**Edits to a Minibinder Against a Bacterial Protein**

The target is a DUF2383 domain-containing protein from bacteria.

Target sequence: MNRDDILDHLEKLIQLDVDATQAYDQAIKNVNEVVIKDKLVQFQADHRKHIDLLSAKVLELGGTPPELTSDFKGFLISGFTALRSLTGTKGALEAMESNERLTTSRYEEASRLDFPVDISAIVRANYAEEQRHLSFIREAIPTVRK

Starting binder sequence: SPSERAAAAFERLFDEISDEIFELLVELLDARGDEEAFRRVYRRIKSLLRRLIDAAEANGRFRLAEGAEIFATQVDVVYNHQMRRFRRRRQ

In silico complex, binder last:
């Protein structure tokens, strides 16, 4: 991969993680169970860590990381999450399951790209975190009645 | 009970429609360079939101119906913005 291809893929991943943090803002507001809420806050922080790590690599390559507030993609993802969360904790978790499926899928695709070794290590570590998020959320959904 | 069955049926319908809407939102945002695809996906999202709103109202879920109307307006804002961009490219 050339430098411009690397930057393009990193910027798309950063945007993906930014969208996820915005979705988590909406989901967290509607979760009453303390243990579940604390996990969602932790997962949101993981997405912020992904943004920081990838942004540092963009800067090292002479690129400019995308803005943390976004285009209308984040606007619609956040609005969708708010709608689903109106049914309570289960709705919030299901919205975040949809989001983490998307992030896991995009990180899986990125993990197969011919990145430099240091960037590949970050992408694969982030992918593993997305998988852990998805696994927890899927296990949590059947434990919530409403 | 019939009341519990009706609630469960609505909950299942809401989940199924919501899952389809999420996939269409991803598709809508990916289609921003193709006016026909963008319009087609938008119409499908609006159709599903209308079905969801109608079902929520029929089941007494008025707060949920109102939330879906608000989201539908948010989708319209994005659609109208993108349509203005398509028109500028043709000029």
């Amino acid at each position: 991969m050339n430098r411009d291809d690397i930057l393009d893929h990193l910027e798309k991943l950063i945007q993906l993680d930014v969208d996820a943090t915005q979705a988590y803002d909406q989901a967290i507001k509607n979760v009453n169970e303390v243990v579940i809420k604390d996990k969602l806050v932790q997962f949101q922080a993981d997405h912020r860590k992904h943004i920081d790590l990838l942004s540092a690599k963009v800067l090292e390559l002479g690129g400019t990381p995308p803005e943390l507030t976004s285009d209308f993609k984040g606007f619609l993802i956040s609005g969708f999450t708010a709608l689903r969360s109106l049914t309570g904790t289960k709705g919030a978790l299901e919205a975040m399951e949809s989001n983490e499926r998307l992030t896991t899928s995009r990180y899986e695709e990125a993990s197969r790209l011919d990145f430099p070794v240091d960037i590949s290590a970050i992408v694969r570590a982030n992918y593993a975190e997305e998988q852990r998020h998805l696994s927890f959320i899927r296990e949590a959904i059947p434990t919530v009645r409403k | 009970s019939p009341s519990e069955r009706a609630a469960a049926a609505f909950e299942r319908l809401f989940d199924e429609i919501s899952d389809e809407i999420f996939e269409l939102l991803v598709e809508l945002l990916d289609a921003r360079g193709d006016e026909e695809a963008f319009r087609r996906v938008y119409r499908r999202i609006k159709s599903l939101l209308r079905r969801l709103i109608d079902a929520a109202e029929a089941n007494g879920r008025f707060r949920l119906a109102e939330g879906a109307e608000i989201f539908a307006t948010q989708v319209d804002v994005v659609y109208n913005h993108q349509m203005r961009r398509f028109r500028r490219r043709r000029q």

Every structure and every binding outcome described here is computed; nothing has been measured in a laboratory.

State whether L28M, an edit in helix 1 of the binder, is favourable or unfavourable for binding.

Prediction: Neither; it looks neutral. In the starting design, which is the first current lead, L28 makes only light contact with the target's L76, and M28 does the same. Both side chains are nonpolar and similar in size, which probably explains the even result. L28 stays.

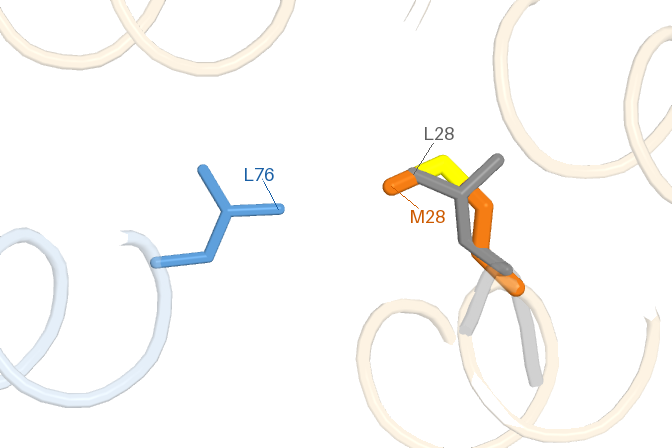
Close-up of L28M near target residue L76, with the old side chain gray, the new one orange and the target blue. These views use one predicted model apiece and draw its polar contacts as dashes; some don't hold up in repeat predictions, and the text doesn't count them.

True or false: L29W, one position further along helix 1 of the binder, would cost the binder some of its binding to the target.

Prediction: False; it gains binding, and by a large margin. L29 rests against F72 and K73 of the target. W29 keeps both contacts and adds D71, while the binder's L28 and F38 now also reach F72. There are losses too: binder D30 gives up its salt bridge with target R106, and H81 leaves F72. A likely reason for the gain is that the larger aromatic side chain covers more of the target's surface. W29 enters the current lead.

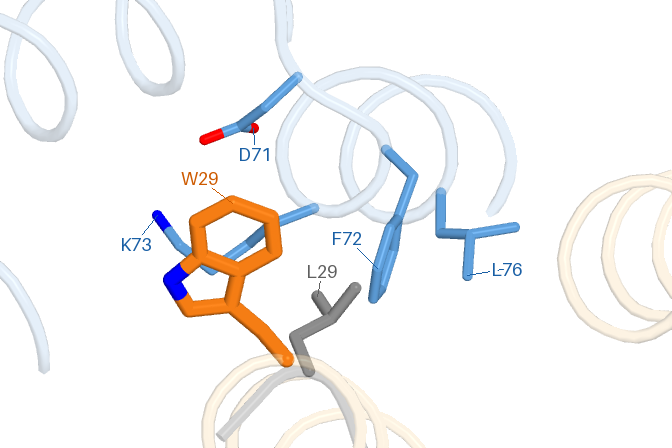
Close-up of L29W with target residues D71, F72, K73 and L76.

If I21V, in helix 1 of the binder, were the only difference from the current lead, would binding remain the same?

Prediction: Yes, it would remain about the same. I21 sits against the target's F80, and so does V21. The edit trims a little bulk but stays nonpolar, so F80 presumably still has a suitable neighbour. The current lead keeps I21.

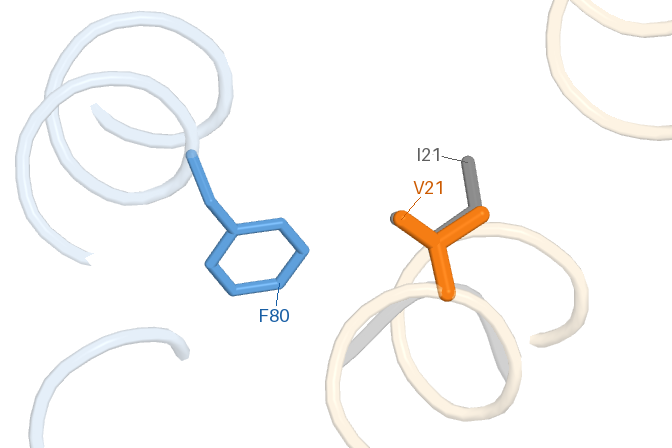
Close-up of I21V with target residue F80.

Statement: L64M, in helix 3 of the binder, would impair recognition of the target. True?

Prediction: Not true; recognition stays steady. L64 sits firmly against L86 and T87 of the target. M64 touches both more lightly and adds a light contact with L83. The weaker contacts carry no clear predicted penalty, perhaps because the side chain is still nonpolar and of similar size. L64 is retained.

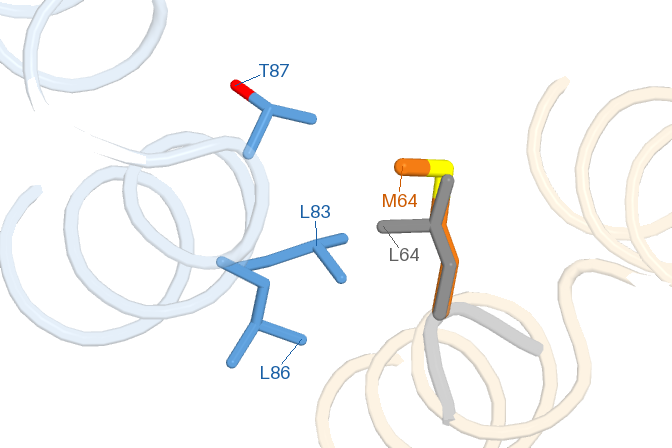
Close-up of L64M with target residues L83, L86 and T87.

For the F22Y variant, edited in helix 1 of the binder, indicate the direction of any change in binding to the target.

Prediction: No directional change. F22 lies among I77, F80, S98, N99 and L102 of the target. Y22 keeps all of these except L102. The aromatic ring is preserved, which may be why the added hydroxyl is tolerated. F22 remains in the current lead.

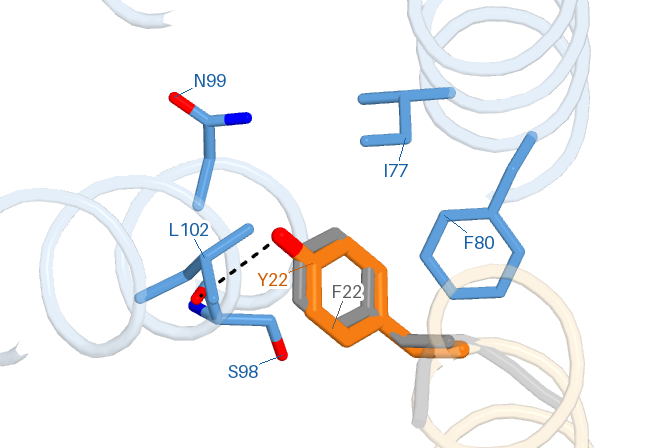
Close-up of F22Y with target residues I77, F80, S98, N99 and L102.

State whether Q82I, in helix 3 of the binder, is favourable or unfavourable for binding.

Prediction: Neither; it looks neutral. Q82 only grazes the target's F72, whereas I82 settles against it. A nonpolar side chain should suit a phenylalanine, yet the closer contact brings no clear predicted gain. One possibility is that F72 is already well covered by other binder residues, W29 among them. Q82 stays.

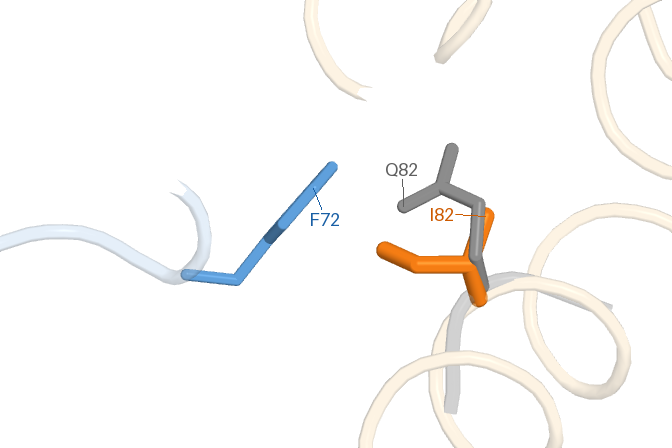
Close-up of Q82I with target residue F72.

True or false: F22N, in helix 1 of the binder, would cost the binder some of its binding to the target.

Prediction: True, binding is lost. F22 touches I77, F80, S98, N99 and L102 of the target. N22 keeps F80 and S98 and forms hydrogen bonds to R84 and N99, but its contacts with I77 and L102 disappear. The binder's F71 also loses L83. The new hydrogen bonds apparently don't make up for the missing aromatic bulk. The edit is dropped.

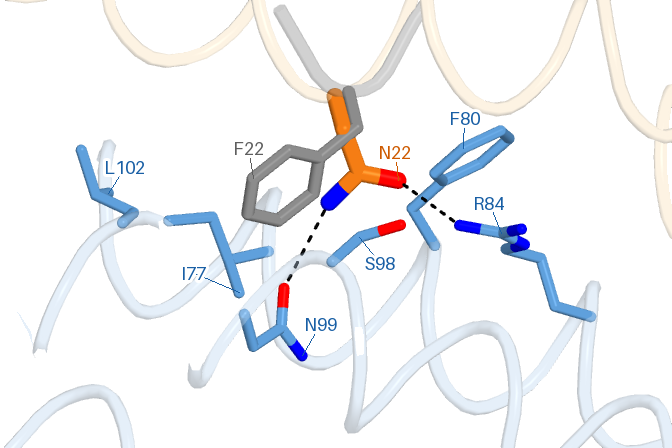
Close-up of F22N with target residues I77, F80, R84, S98, N99 and L102.

If F22E, at the same helix 1 position, were the only difference from the current lead, would binding remain the same?

Prediction: No, it would decrease, and by a large margin. In place of F22's broad contacts, E22 touches F80, forms a salt bridge with R84 and hydrogen-bonds to S98, all on the target. Contacts with I77, N99 and L102 are gone, and the binder's F71 again loses L83. A charged side chain is probably a poor replacement for an aromatic ring here, even with an arginine to pair with. F22 is kept.

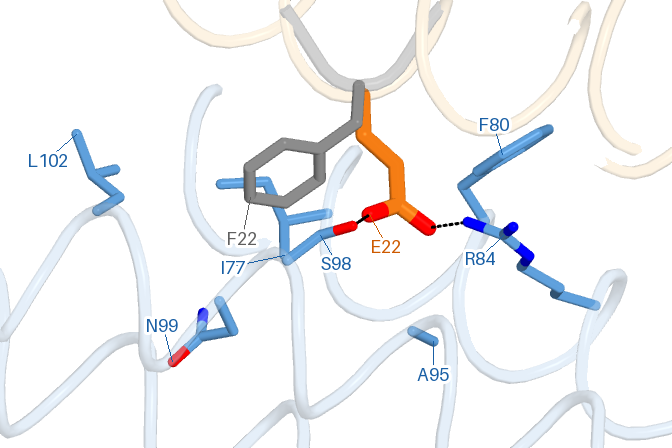
Close-up of F22E with target residues I77, F80, R84, A95, S98, N99 and L102.

Statement: D15E, in helix 1 of the binder, would impair recognition of the target. True?

Prediction: Not true; recognition stays steady. D15 forms a salt bridge with the target's R84 but also lies near E94, which carries the same negative charge. E15 loses the salt bridge and rests against E94, so the like charges remain close. The edit lengthens the side chain without removing that repulsion, which may be why it offers no benefit. D15 stays for now.

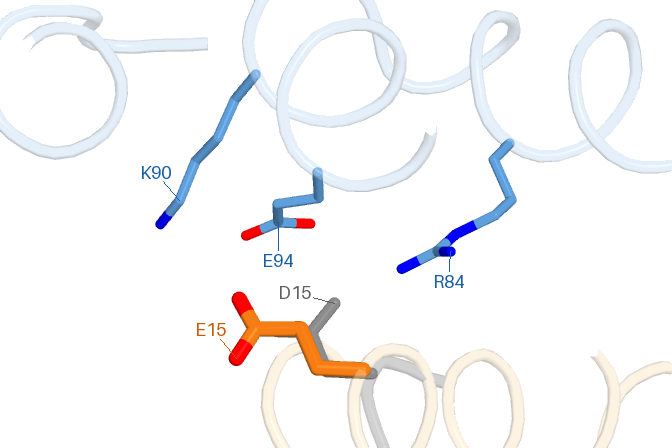
Close-up of D15E with target residues R84, K90 and E94.

For the F22W variant, edited in helix 1 of the binder, indicate the direction of any change in binding to the target.

Prediction: No directional change. W22 meets the same target residues as F22: I77, F80, S98, N99 and L102. The site seems to accept a larger aromatic side chain, but the extra size adds no new contact partner and no clear predicted gain. F22 remains.

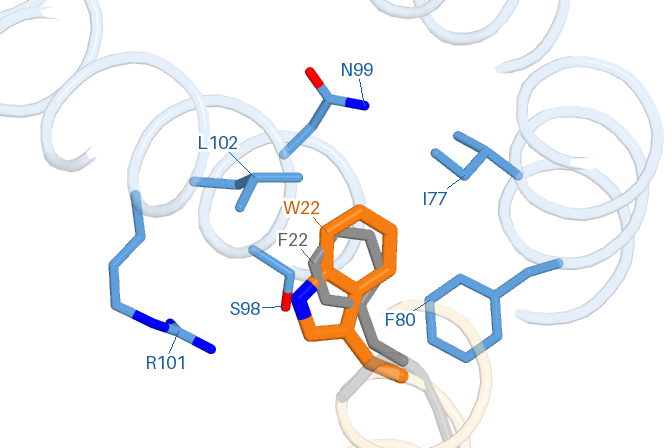
Close-up of F22W with target residues I77, F80, S98, N99, R101 and L102.

State whether V26L, in helix 1 of the binder, is favourable or unfavourable for binding.

Prediction: Unfavourable. V26 sits against the target's L102, and L26 does too, with no other contact reported as changed. The contacts therefore don't explain the loss. The added bulk may fit less comfortably, but that is only a guess. V26 is kept.

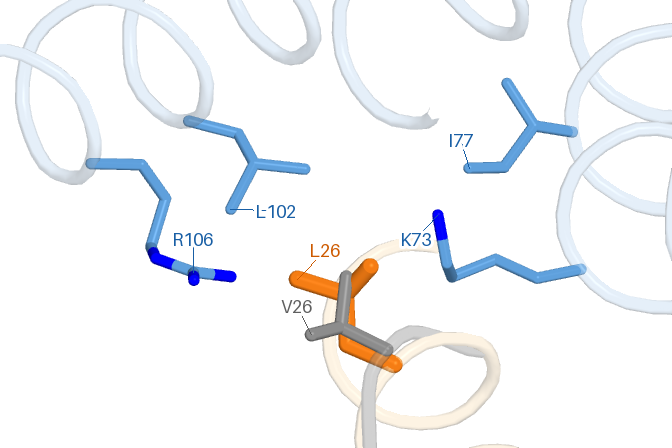
Close-up of V26L with target residues K73, I77, L102 and R106.

True or false: L25R, in helix 1 of the binder, would cost the binder some of its binding to the target.

Prediction: True, binding is lost, and the drop is large. L25 nestles against L76, I77 and F80 of the target. R25 still touches L76 and I77 but loses F80. Nearby, the binder's D19 loses its salt bridge with R84, and F22 loses I77. The likely problem is a positive charge placed among nonpolar target side chains. The current lead keeps L25.

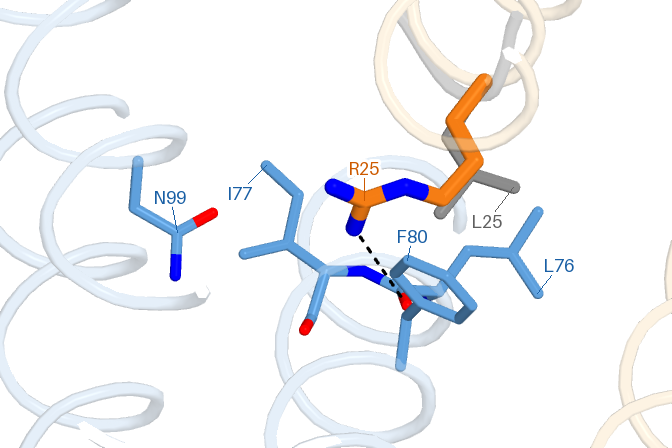
Close-up of L25R with target residues L76, I77, F80 and N99.

If F22I, in helix 1 of the binder, were the only difference from the current lead, would binding remain the same?

Prediction: No, it would decrease, again by a large margin. I22 holds on to F80 but loses F22's contacts with I77, S98, N99 and L102 of the target. Elsewhere in the binder, F14 loses T87, L25 loses F80, and D19 trades its salt bridge with R84 for one with R101 plus a hydrogen bond to S98. I22 is nonpolar, so greasiness alone seems insufficient; the size and shape of an aromatic ring appear to matter. F22 stays.

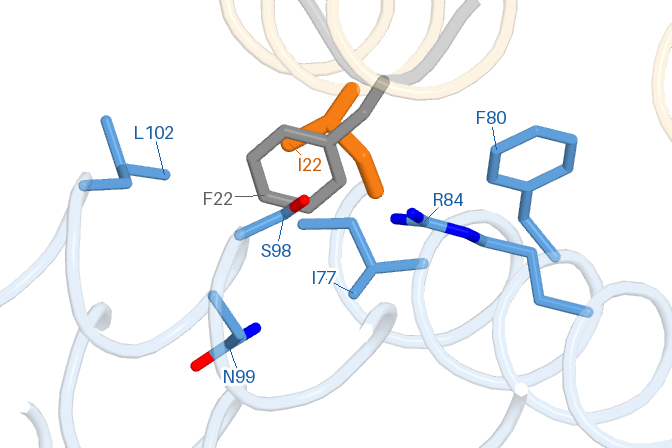
Close-up of F22I with target residues I77, F80, R84, S98, N99 and L102.

Statement: Q82L, in helix 3 of the binder, would impair recognition of the target. True?

Prediction: Not true; recognition stays steady. L82 settles against the target's F72, which Q82 only grazes, and the binder's H81 joins it there. In exchange, binder residues L28, R32 and F38 let go of F72. The likely reading is that contacts around one target residue are reshuffled rather than improved overall. Q82 is retained.

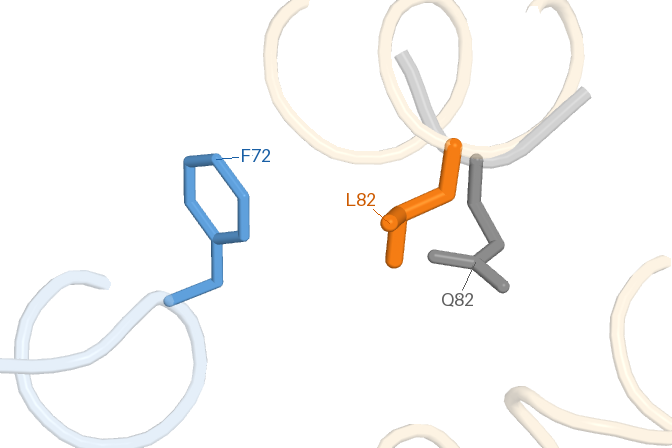
Close-up of Q82L with target residue F72.

For the D15S variant, edited in helix 1 of the binder, indicate the direction of any change in binding to the target.

Prediction: Upward: binding improves. S15 gives up D15's salt bridge with the target's R84, but it replaces the like-charge clash with E94 by a hydrogen bond to that same residue. Removing the repulsion is a plausible reason for the gain, and it fits the neutral result for E15, which leaves the negative charge in place. S15 joins W29 in the current lead.

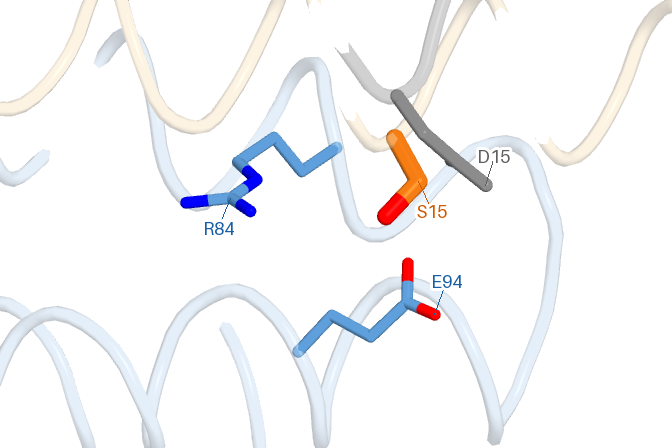
Close-up of D15S with target residues R84 and E94.

State whether R61M, in a loop of the binder, is favourable or unfavourable for binding.

Prediction: Neither; it looks neutral. R61 lightly touches the target's T87, while M61 has no lasting contact with the target. The binder's D19 gains a salt bridge with R101. Since R61 contributes so little contact to begin with, losing it probably matters little. R61 stays.

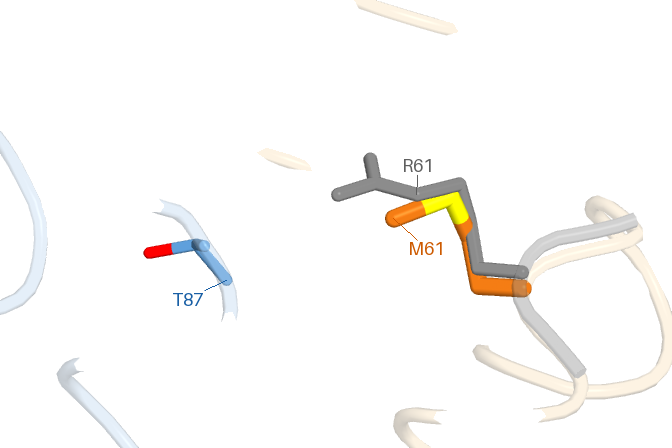
Close-up of R61M with target residue T87.

True or false: Q74D, in helix 3 of the binder, would cost the binder some of its binding to the target.

Prediction: False; it gains binding. Q74 and D74 both sit against the target's F75, and the one other reported change is a loss, with the binder's F71 leaving L83. Nothing in these contacts accounts for the improvement, so the reason remains open. D74 is carried forward with W29 and S15.

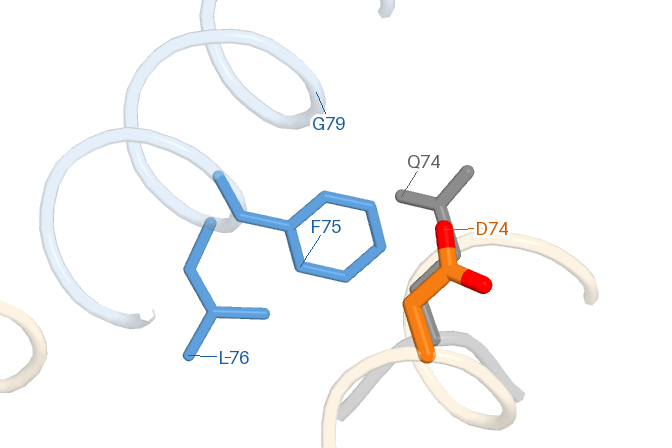
Close-up of Q74D with target residues F75, L76 and G79.

That variant is the overall best. It differs from the starting design by L29W, D15S and Q74D, and is predicted to bind far better, with a confidently modelled interface.

Final binder sequence: SPSERAAAAFERLFSEISDEIFELLVELWDARGDEEAFRRVYRRIKSLLRRLIDAAEANGRFRLAEGAEIFATDVDVVYNHQMRRFRRRRQ

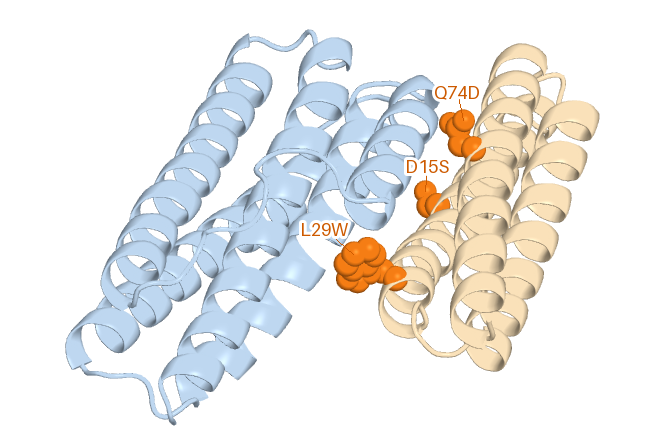
The whole final complex, with the target pale blue, the binder pale orange and the side chains that differ from the start as orange spheres.

What does this target want from a binder? The predictions favor a mostly nonpolar face on helix 1, supported by helix 3. Position 22 has the clearest requirement: F, Y and W perform alike, while N, E and I all lose, so it calls for an aromatic side chain among I77, F80, S98, N99 and L102. Position 29 favors W over L, beside D71, F72 and K73. Position 25 should stay nonpolar, since R is strongly disfavored near L76, I77 and F80. At position 26, V is preferred to L, though the contacts don't say why.

Charge needs care. Beside the target's E94, position 15 does better with a small, neutral, polar S than with D or E. Negative side chains are better placed near the target's arginines: in the final model, D19 pairs with R84 and R101, and E23 with R101, although neither position was varied. D at position 74 is favored over Q for reasons that remain unclear.

Other positions are more forgiving. Similar nonpolar swaps at 21, 28 and 64 change little, and neither I nor L at 82 helps, despite closer contact with F72. More contact, then, is not always predicted to mean better binding.